The target was a BrnT family toxin from Alphaproteobacteria, possibly a single domain of the protein. Its binding site combined a short helical stretch with nearby strands and loops, and the binder was a nanobody of 122 residues.

Target sequence: MGETDDFEWDDDKDAANRAKHGLPLRLGEFIFDGRLRLEPSFPRMVSGEPRYVAMADLAGRVILCVYVWRGRRGRLISVRRAHRSERRVFAQAIEGS

Starting nanobody: QVQLVESGGGLVQAGGSLRLSCAASGSVSSIRSMGWYRQAPGKQRELVAVIFGNTIEIYADSVEGRSTISSDNAKNTVYLQLSSLKPEDTAVYYCNARLKTSGRLGDFEDYWGQGTQVTVSS

Backbone model:
Amino acid sequence: MGETDDFEWDDDKDAANRAKHGLPLRLGEFIFDGRLRLEPSFPRMVSGEPRYVAMADLAGRVILCVYVWRGRRGRLISVRRAHRSERRVFAQAIEGS
Amino acid sequence: QVQLVESGGGLVQAGGSLRLSCAASGSVSSIRSMGWYRQAPGKQRELVAVIFGNTIEIYADSVEGRSTISSDNAKNTVYLQLSSLKPEDTAVYYCNARLKTSGRLGDFEDYWGQGTQVTVSS
């Protein structure tokens, strides 16, 4: 179990995320330091638990994070680069703000 | 607030290497990431490399495989090692630090150094 003040993650899921997406789950902590776009079709219930999706620009990369709440901490489930269609939607949302 | 001082720029031949340094002072405990951006004449400032939490490195595609960002936490300093330099790497290189300014998510401040010139001759 990895954790920081505001976030936590499962070590096995972190290893899987690194293998699949080339990114550590902890990177998701840093998307919350910037301008976020919460996906409007979320939260969705998964195994009785609402899952959230957010995107932000991290150093010129749009990063997408899937997370849930565990009390005050966000539990990071998945972190990846946004796909082209997601980047387009993100850019439109940020311009409208 | 932080102050950022870049060093290590200069003139280098194509194929050569440089190591840039950026020392941070002030409210350094609030720093969430540090990185390097560059701007060539007539172009927009672009990412070179960034390190989050002193461990997670992200590189621009244009320098991946020939650059390394690293940090020395005891000195609050980040380094950018550039190798196999090309004339198109000629630019002013700027250090950036992003600080979290409150406990609220999404609250941050960016700080920039004054820049250091890198010139790659053919």

Numbering runs sequentially along each chain rather than by an antibody scheme. At the outset, the nanobody's CDR2 covered target L27, F30 and L58, its CDR1 reached target E29 and D33, and its CDR3 lay along target D6 and F32 to G34. All structures and binding outcomes here were computed, not measured. Each variant was built on the incumbent, the best design up to that point.

The first variant was I58M/F108Y. In CDR2, I58 had rested on target L27 and R61, while F108 in CDR3 lay against target D33 and G34. Benchmarked against the starting design, it ranked higher for predicted binding and became the incumbent. Both new side chains kept the same partners. Flexible methionine may have fitted more easily, or tyrosine's hydroxyl may have suited the polar loop, but the contacts did not show which mattered.

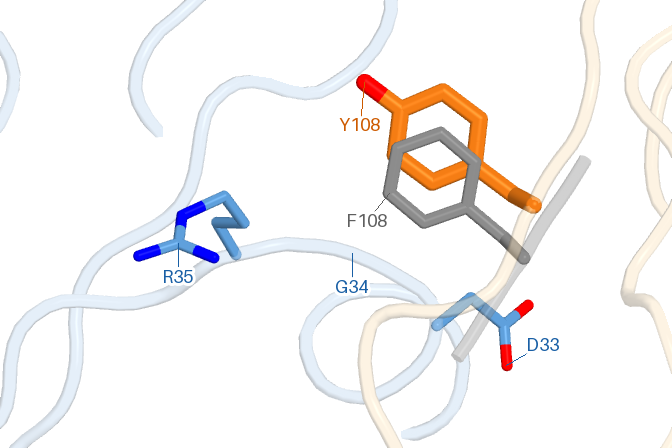
F108Y beside target D33, G34 and R35, with the old side chain gray, the new one orange and target residues blue. In every panel, a dashed line is a polar contact in that particular model; the text goes by what most predictions agree on, which may be fewer bonds.

R32K/S33I altered CDR1, where R32 formed salt bridges with target E29 and D33 and touched F30, and S33 had no steady partner. The pair was predicted to be an improvement and was carried forward. K32 only grazed target F30, but I33 packed against F30 and D33. As the pose shifted, binder G53 gained a backbone hydrogen bond to target R26, M58 reached target A59, and R98 bonded to the backbone of target D33, although Y108 left target G34. Nonpolar packing and the new register apparently outweighed the lost salt bridges.

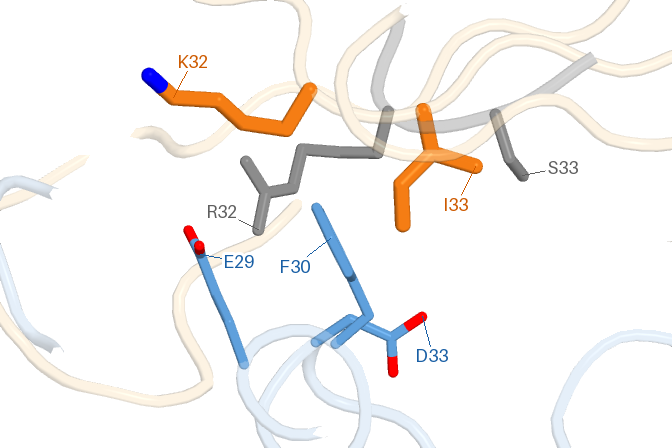
R32K/S33I with target E29, F30 and D33.

In CDR3, G103R/Y108H replaced a glycine that brushed target D6 and the tyrosine on target D33. Grafting these onto the incumbent greatly loosened its predicted grip. R103 found no steady partner, while H108 hydrogen-bonded to the backbone of target D33 and G34. Binder K32 settled on target F30, but M58 left target A59, and target D33 lost both I33's packing and R98's salt bridge. The new bonds probably could not repay those losses.

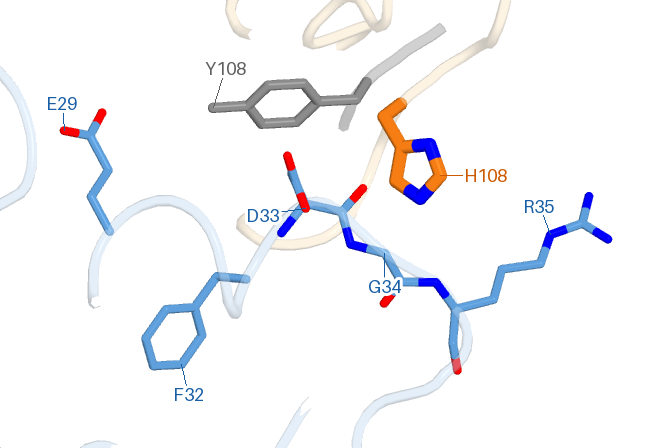
Y108H with target E29 and F32 to R35.

F52E/G106S changed the CDR2 ring lying on target L27, F30 and L58, and the CDR3 glycine whose backbone bonded to that of target F32. Against the incumbent, it ranked far lower for predicted binding, and no reliable pose emerged. Burying a carboxylate in a hydrophobic patch would be costly, and serine may also have disturbed the backbone pairing.

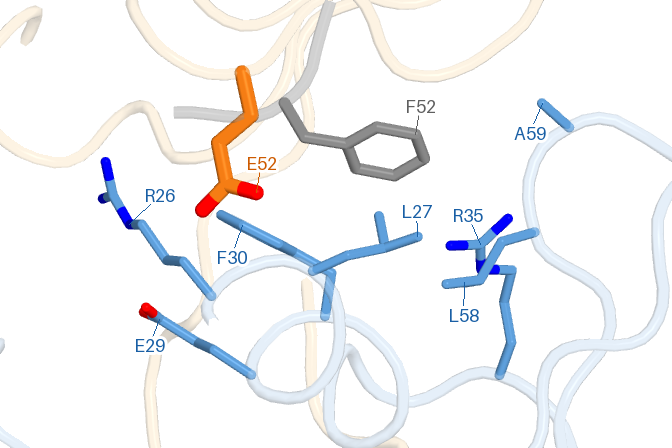
F52E laid onto the earlier design's pose, near target L27, F30 and L58.

F52I/G53S revisited that ring along with its neighbor, whose backbone bonded to target R26. The prediction was a large setback, with the nanobody's placement left uncertain. Isoleucine preserved hydrophobicity but may have lacked the flat face needed to span the patch, though serine could have been equally responsible.

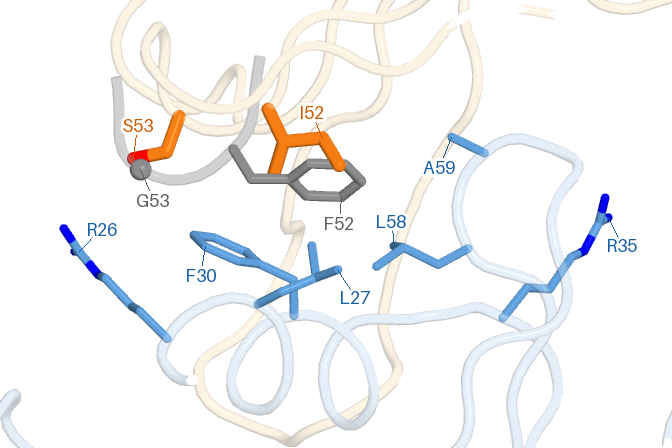
F52I/G53S with target R26, L27, F30 and L58.

K100L/G106M replaced two CDR3 residues, the lysine paired with target D6 and the glycine bonded to target F32. Adding them sharply weakened the modelled hold, and no trustworthy complex formed. Leucine could not make the salt bridge, and methionine may have crowded a close backbone approach.

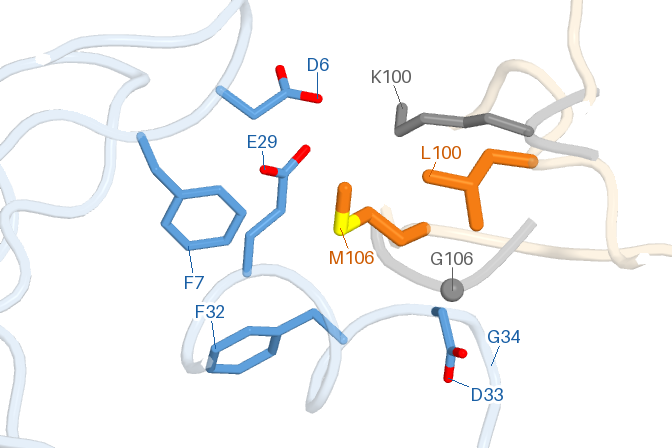
K100L/G106M with target D6, F7, F32 and D33.

G53L/K100E enlarged the glycine bonded to target R26 and reversed the charge facing target D6. Compared with the incumbent, its predicted binding ranked far lower, without a dependable pose. Glutamate would be expected to repel the aspartate, and leucine may have been too bulky beside the target helix.

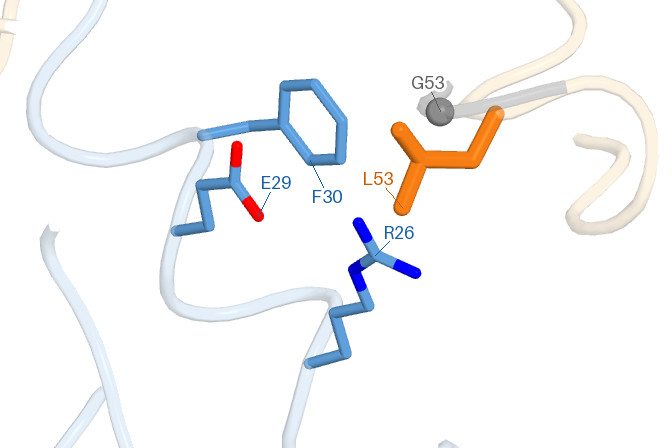
G53L with target R26, E29 and F30.

G103R/L105F changed the glycine skimming target D6 and the CDR3 leucine nestled against target D6, F7 and F32. This was likely a major setback for predicted binding. R103 again had no lasting contact, and F105 kept only target F32. Binder D110 gained a salt bridge to target R35, but G53 lost its bond to target R26, and target D33 lost I33's packing and the bond from R98 to its backbone. The rigid ring may have fitted poorly, although arginine had now appeared in both variants that loosened contacts around target D33.

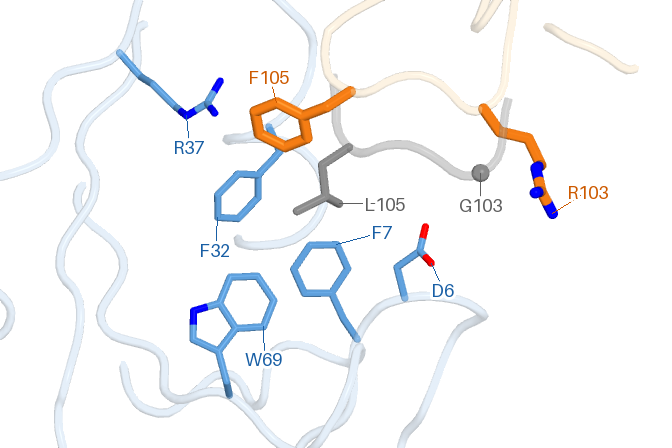
G103R/L105F with target D6, F7, F32 and W69.

I56F/R98N came next. In CDR2, I56 sat on target P24, R26 and L27. In CDR3, R98 held target D33 by both side chain and backbone while lying against the like-charged target R35. The mutations left the computed grip much weaker and the pose unresolved. Asparagine would have relieved the repulsion but sacrificed the salt bridge, and phenylalanine may have overfilled its site.

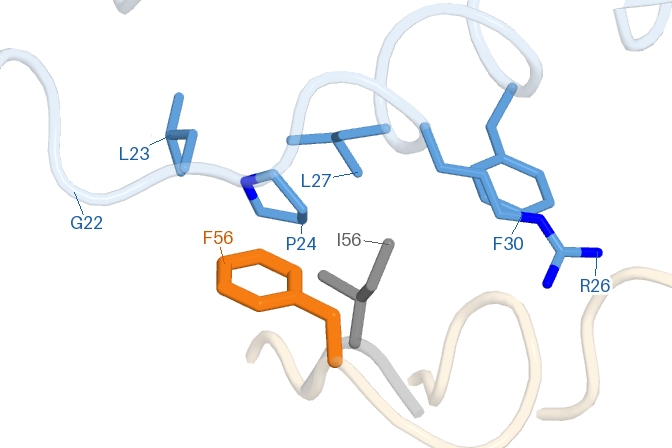
I56F with target P24, R26, L27 and F30.

G106R/Y108A altered the glycine paired with target F32 and the tyrosine covering target D33. Measured against the incumbent's prediction, it ranked far lower and had no credible placement. Alanine removed most of a packing surface, while arginine, like the earlier replacements at 106, added a side chain where there may have been no room.

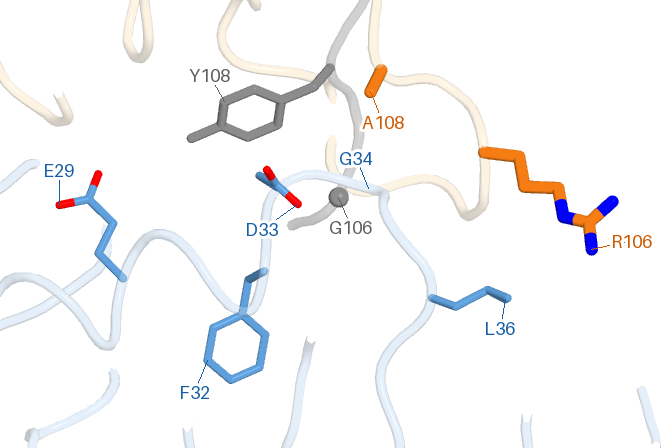
G106R/Y108A laid onto the earlier design's pose, near target F32, D33 and G34.

I33R/L105I changed the CDR1 residue on target F30 and D33 and the leucine on target D6, F7 and F32. A large setback was predicted, and the binding mode could not be established. Arginine might have paired with target D33, but it also put a long, charged chain against F30. That seemed more disruptive than exchanging leucine for its isomer.

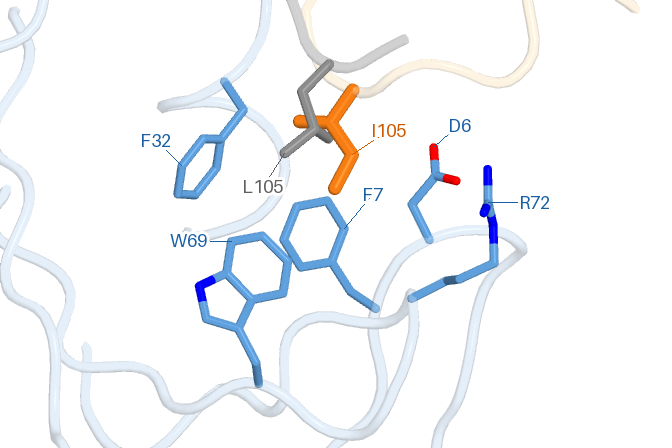
L105I with target D6, F7, F32 and W69.

G53S/Y59F involved two CDR2 residues that bonded through their backbones, to target R26 and R61 respectively. Grafted onto the incumbent, they loosened its predicted hold considerably. S53 still hydrogen-bonded to target R26 and F59 kept its backbone bond, but I33 slipped off target D33 and F52 off target L58. Serine may have nudged the loop out of place, or the tyrosine hydroxyl may have had a supporting role.

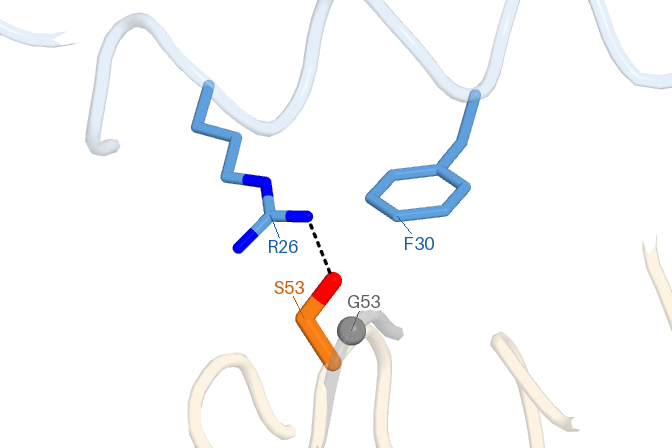
G53S with target R26 and F30.

G103P/L105P/Y108H changed the CDR3 residues near target D6, on target D6, F7 and F32, and on target D33, respectively. The variant ranked far below the incumbent for predicted binding and yielded no convincing pose. Two prolines probably distorted the loop just ahead of the backbone bond at binder G106, and histidine may have added to the cost.

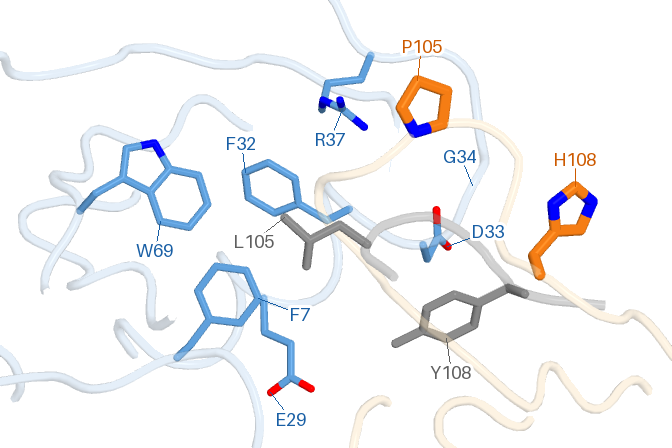
L105P/Y108H laid onto the earlier design's pose, near target F7, F32, D33 and W69.

F52L/I56Y exchanged the ring on target L27, F30 and L58 for an aliphatic chain, and did the reverse at the residue on target P24, R26 and L27. This was predicted to be a severe setback, with no settled placement. The two sites apparently were not interchangeable: leucine may have underfilled one while tyrosine crowded the other.

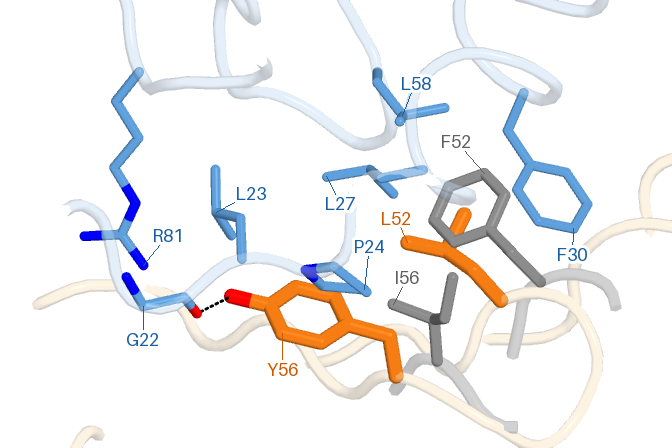
F52L/I56Y with target P24, L27, F30 and L58.

L99A/G103S/L105I stayed within CDR3. L99 had no steady target contact, G103 grazed target D6, and L105 rested on target D6, F7 and F32. Together the mutations tightened the predicted grip, and this variant became the incumbent. A99 remained uninvolved and S103 still only brushed target D6, while I105 kept all of leucine's partners and added target W69. Its branching plausibly suited this aromatic cluster, though the other mutations could have helped shape the loop. The result also pointed to I33R as the likelier problem in I33R/L105I.

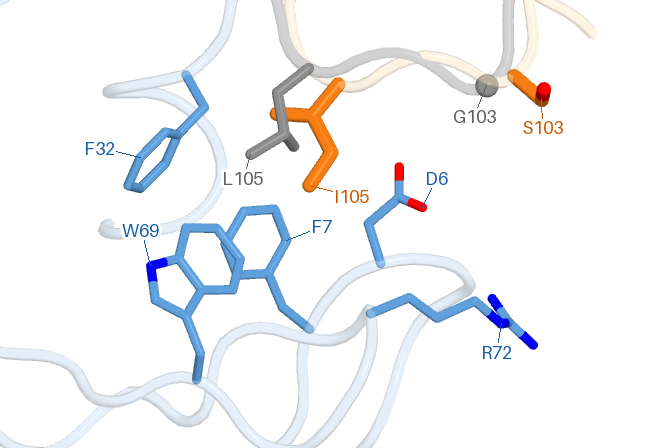
G103S/L105I with target D6, F7, F32 and W69.

K32E/F52Y/I56L changed the lysine skimming target F30, the ring on target L27, F30 and L58, and the isoleucine on target P24, R26 and L27. Benchmarked against the new incumbent, it ranked far lower for predicted binding and lacked a reliable pose. Glutamate may have been repelled by target E29 and D33, and even modest changes at 52 and 56 may have spoiled a close fit.

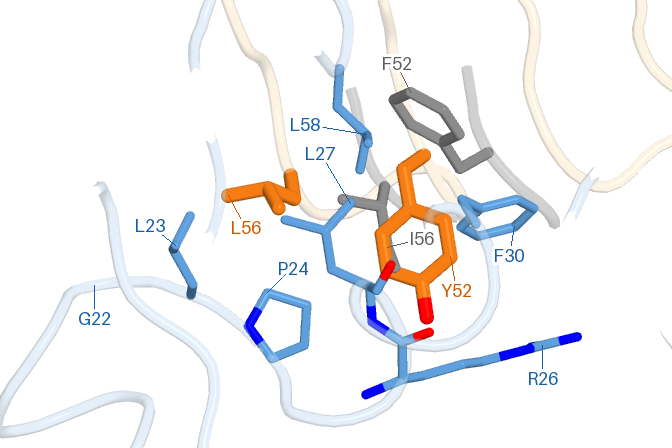
F52Y/I56L with target P24, R26, L27, F30 and L58.

G53A/S102G changed the glycine bonded to target R26 and a CDR3 serine with no steady partner. The prediction was roughly a wash, so the incumbent stayed. A53 packed on target R26 and F30 in place of the backbone bond, F52 lost target L58, and G102 remained uninvolved. A methyl group seemed tolerable here, with gains and losses about balanced.

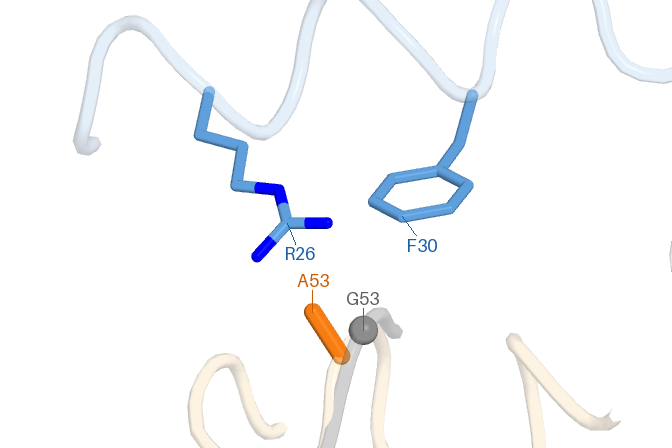
G53A with target R26 and F30.

The best design overall carried R32K/S33I/I58M/L99A/G103S/L105I/F108Y. It ranked far above the start for predicted binding, and its interface was modelled with confidence.

Final nanobody: QVQLVESGGGLVQAGGSLRLSCAASGSVSSIKIMGWYRQAPGKQRELVAVIFGNTIEMYADSVEGRSTISSDNAKNTVYLQLSSLKPEDTAVYYCNARAKTSSRIGDYEDYWGQGTQVTVSS

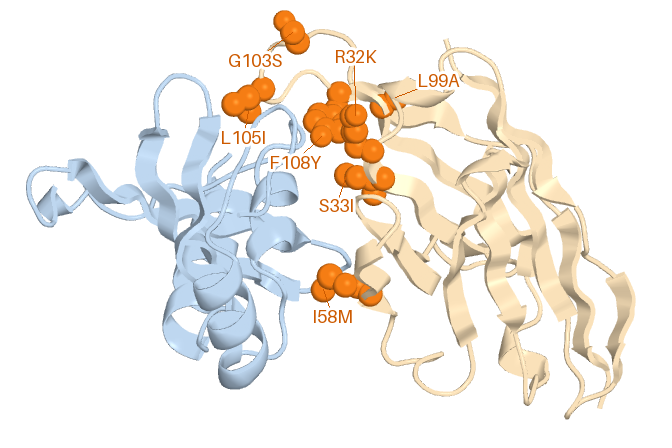
The final complex, with the target pale blue, the binder pale orange and side chains that differ from the start as orange spheres.

The predictions favored close nonpolar packing over the target's P24, L27, F30, L58 and A59, supplied by binder I33, F52, I56 and M58, with L47 and V50 alongside. They also favored a branched aliphatic residue, preferably isoleucine, at binder 105 against target F7, F32 and W69, and tyrosine at 108 over target D33. Complementary charges surrounded these contacts: binder R98 met target D33, K100 met target D6, and binder D61 and E64 met target R61. Backbone bonds from binder 53, 59 and 106 completed the interface, with glycine or alanine preferred at 53, glycine at 106 and a small residue at 103.

The predictions disfavored replacing binder F52, I56 or G106, removing the positive charges at 98 and 100, placing arginine at 33 or 103, and putting prolines into CDR3. Because every variant combined mutations, these preferences were inferred from patterns rather than isolated effects. Extra polar bonds did not rescue predicted binding when packing elsewhere was lost.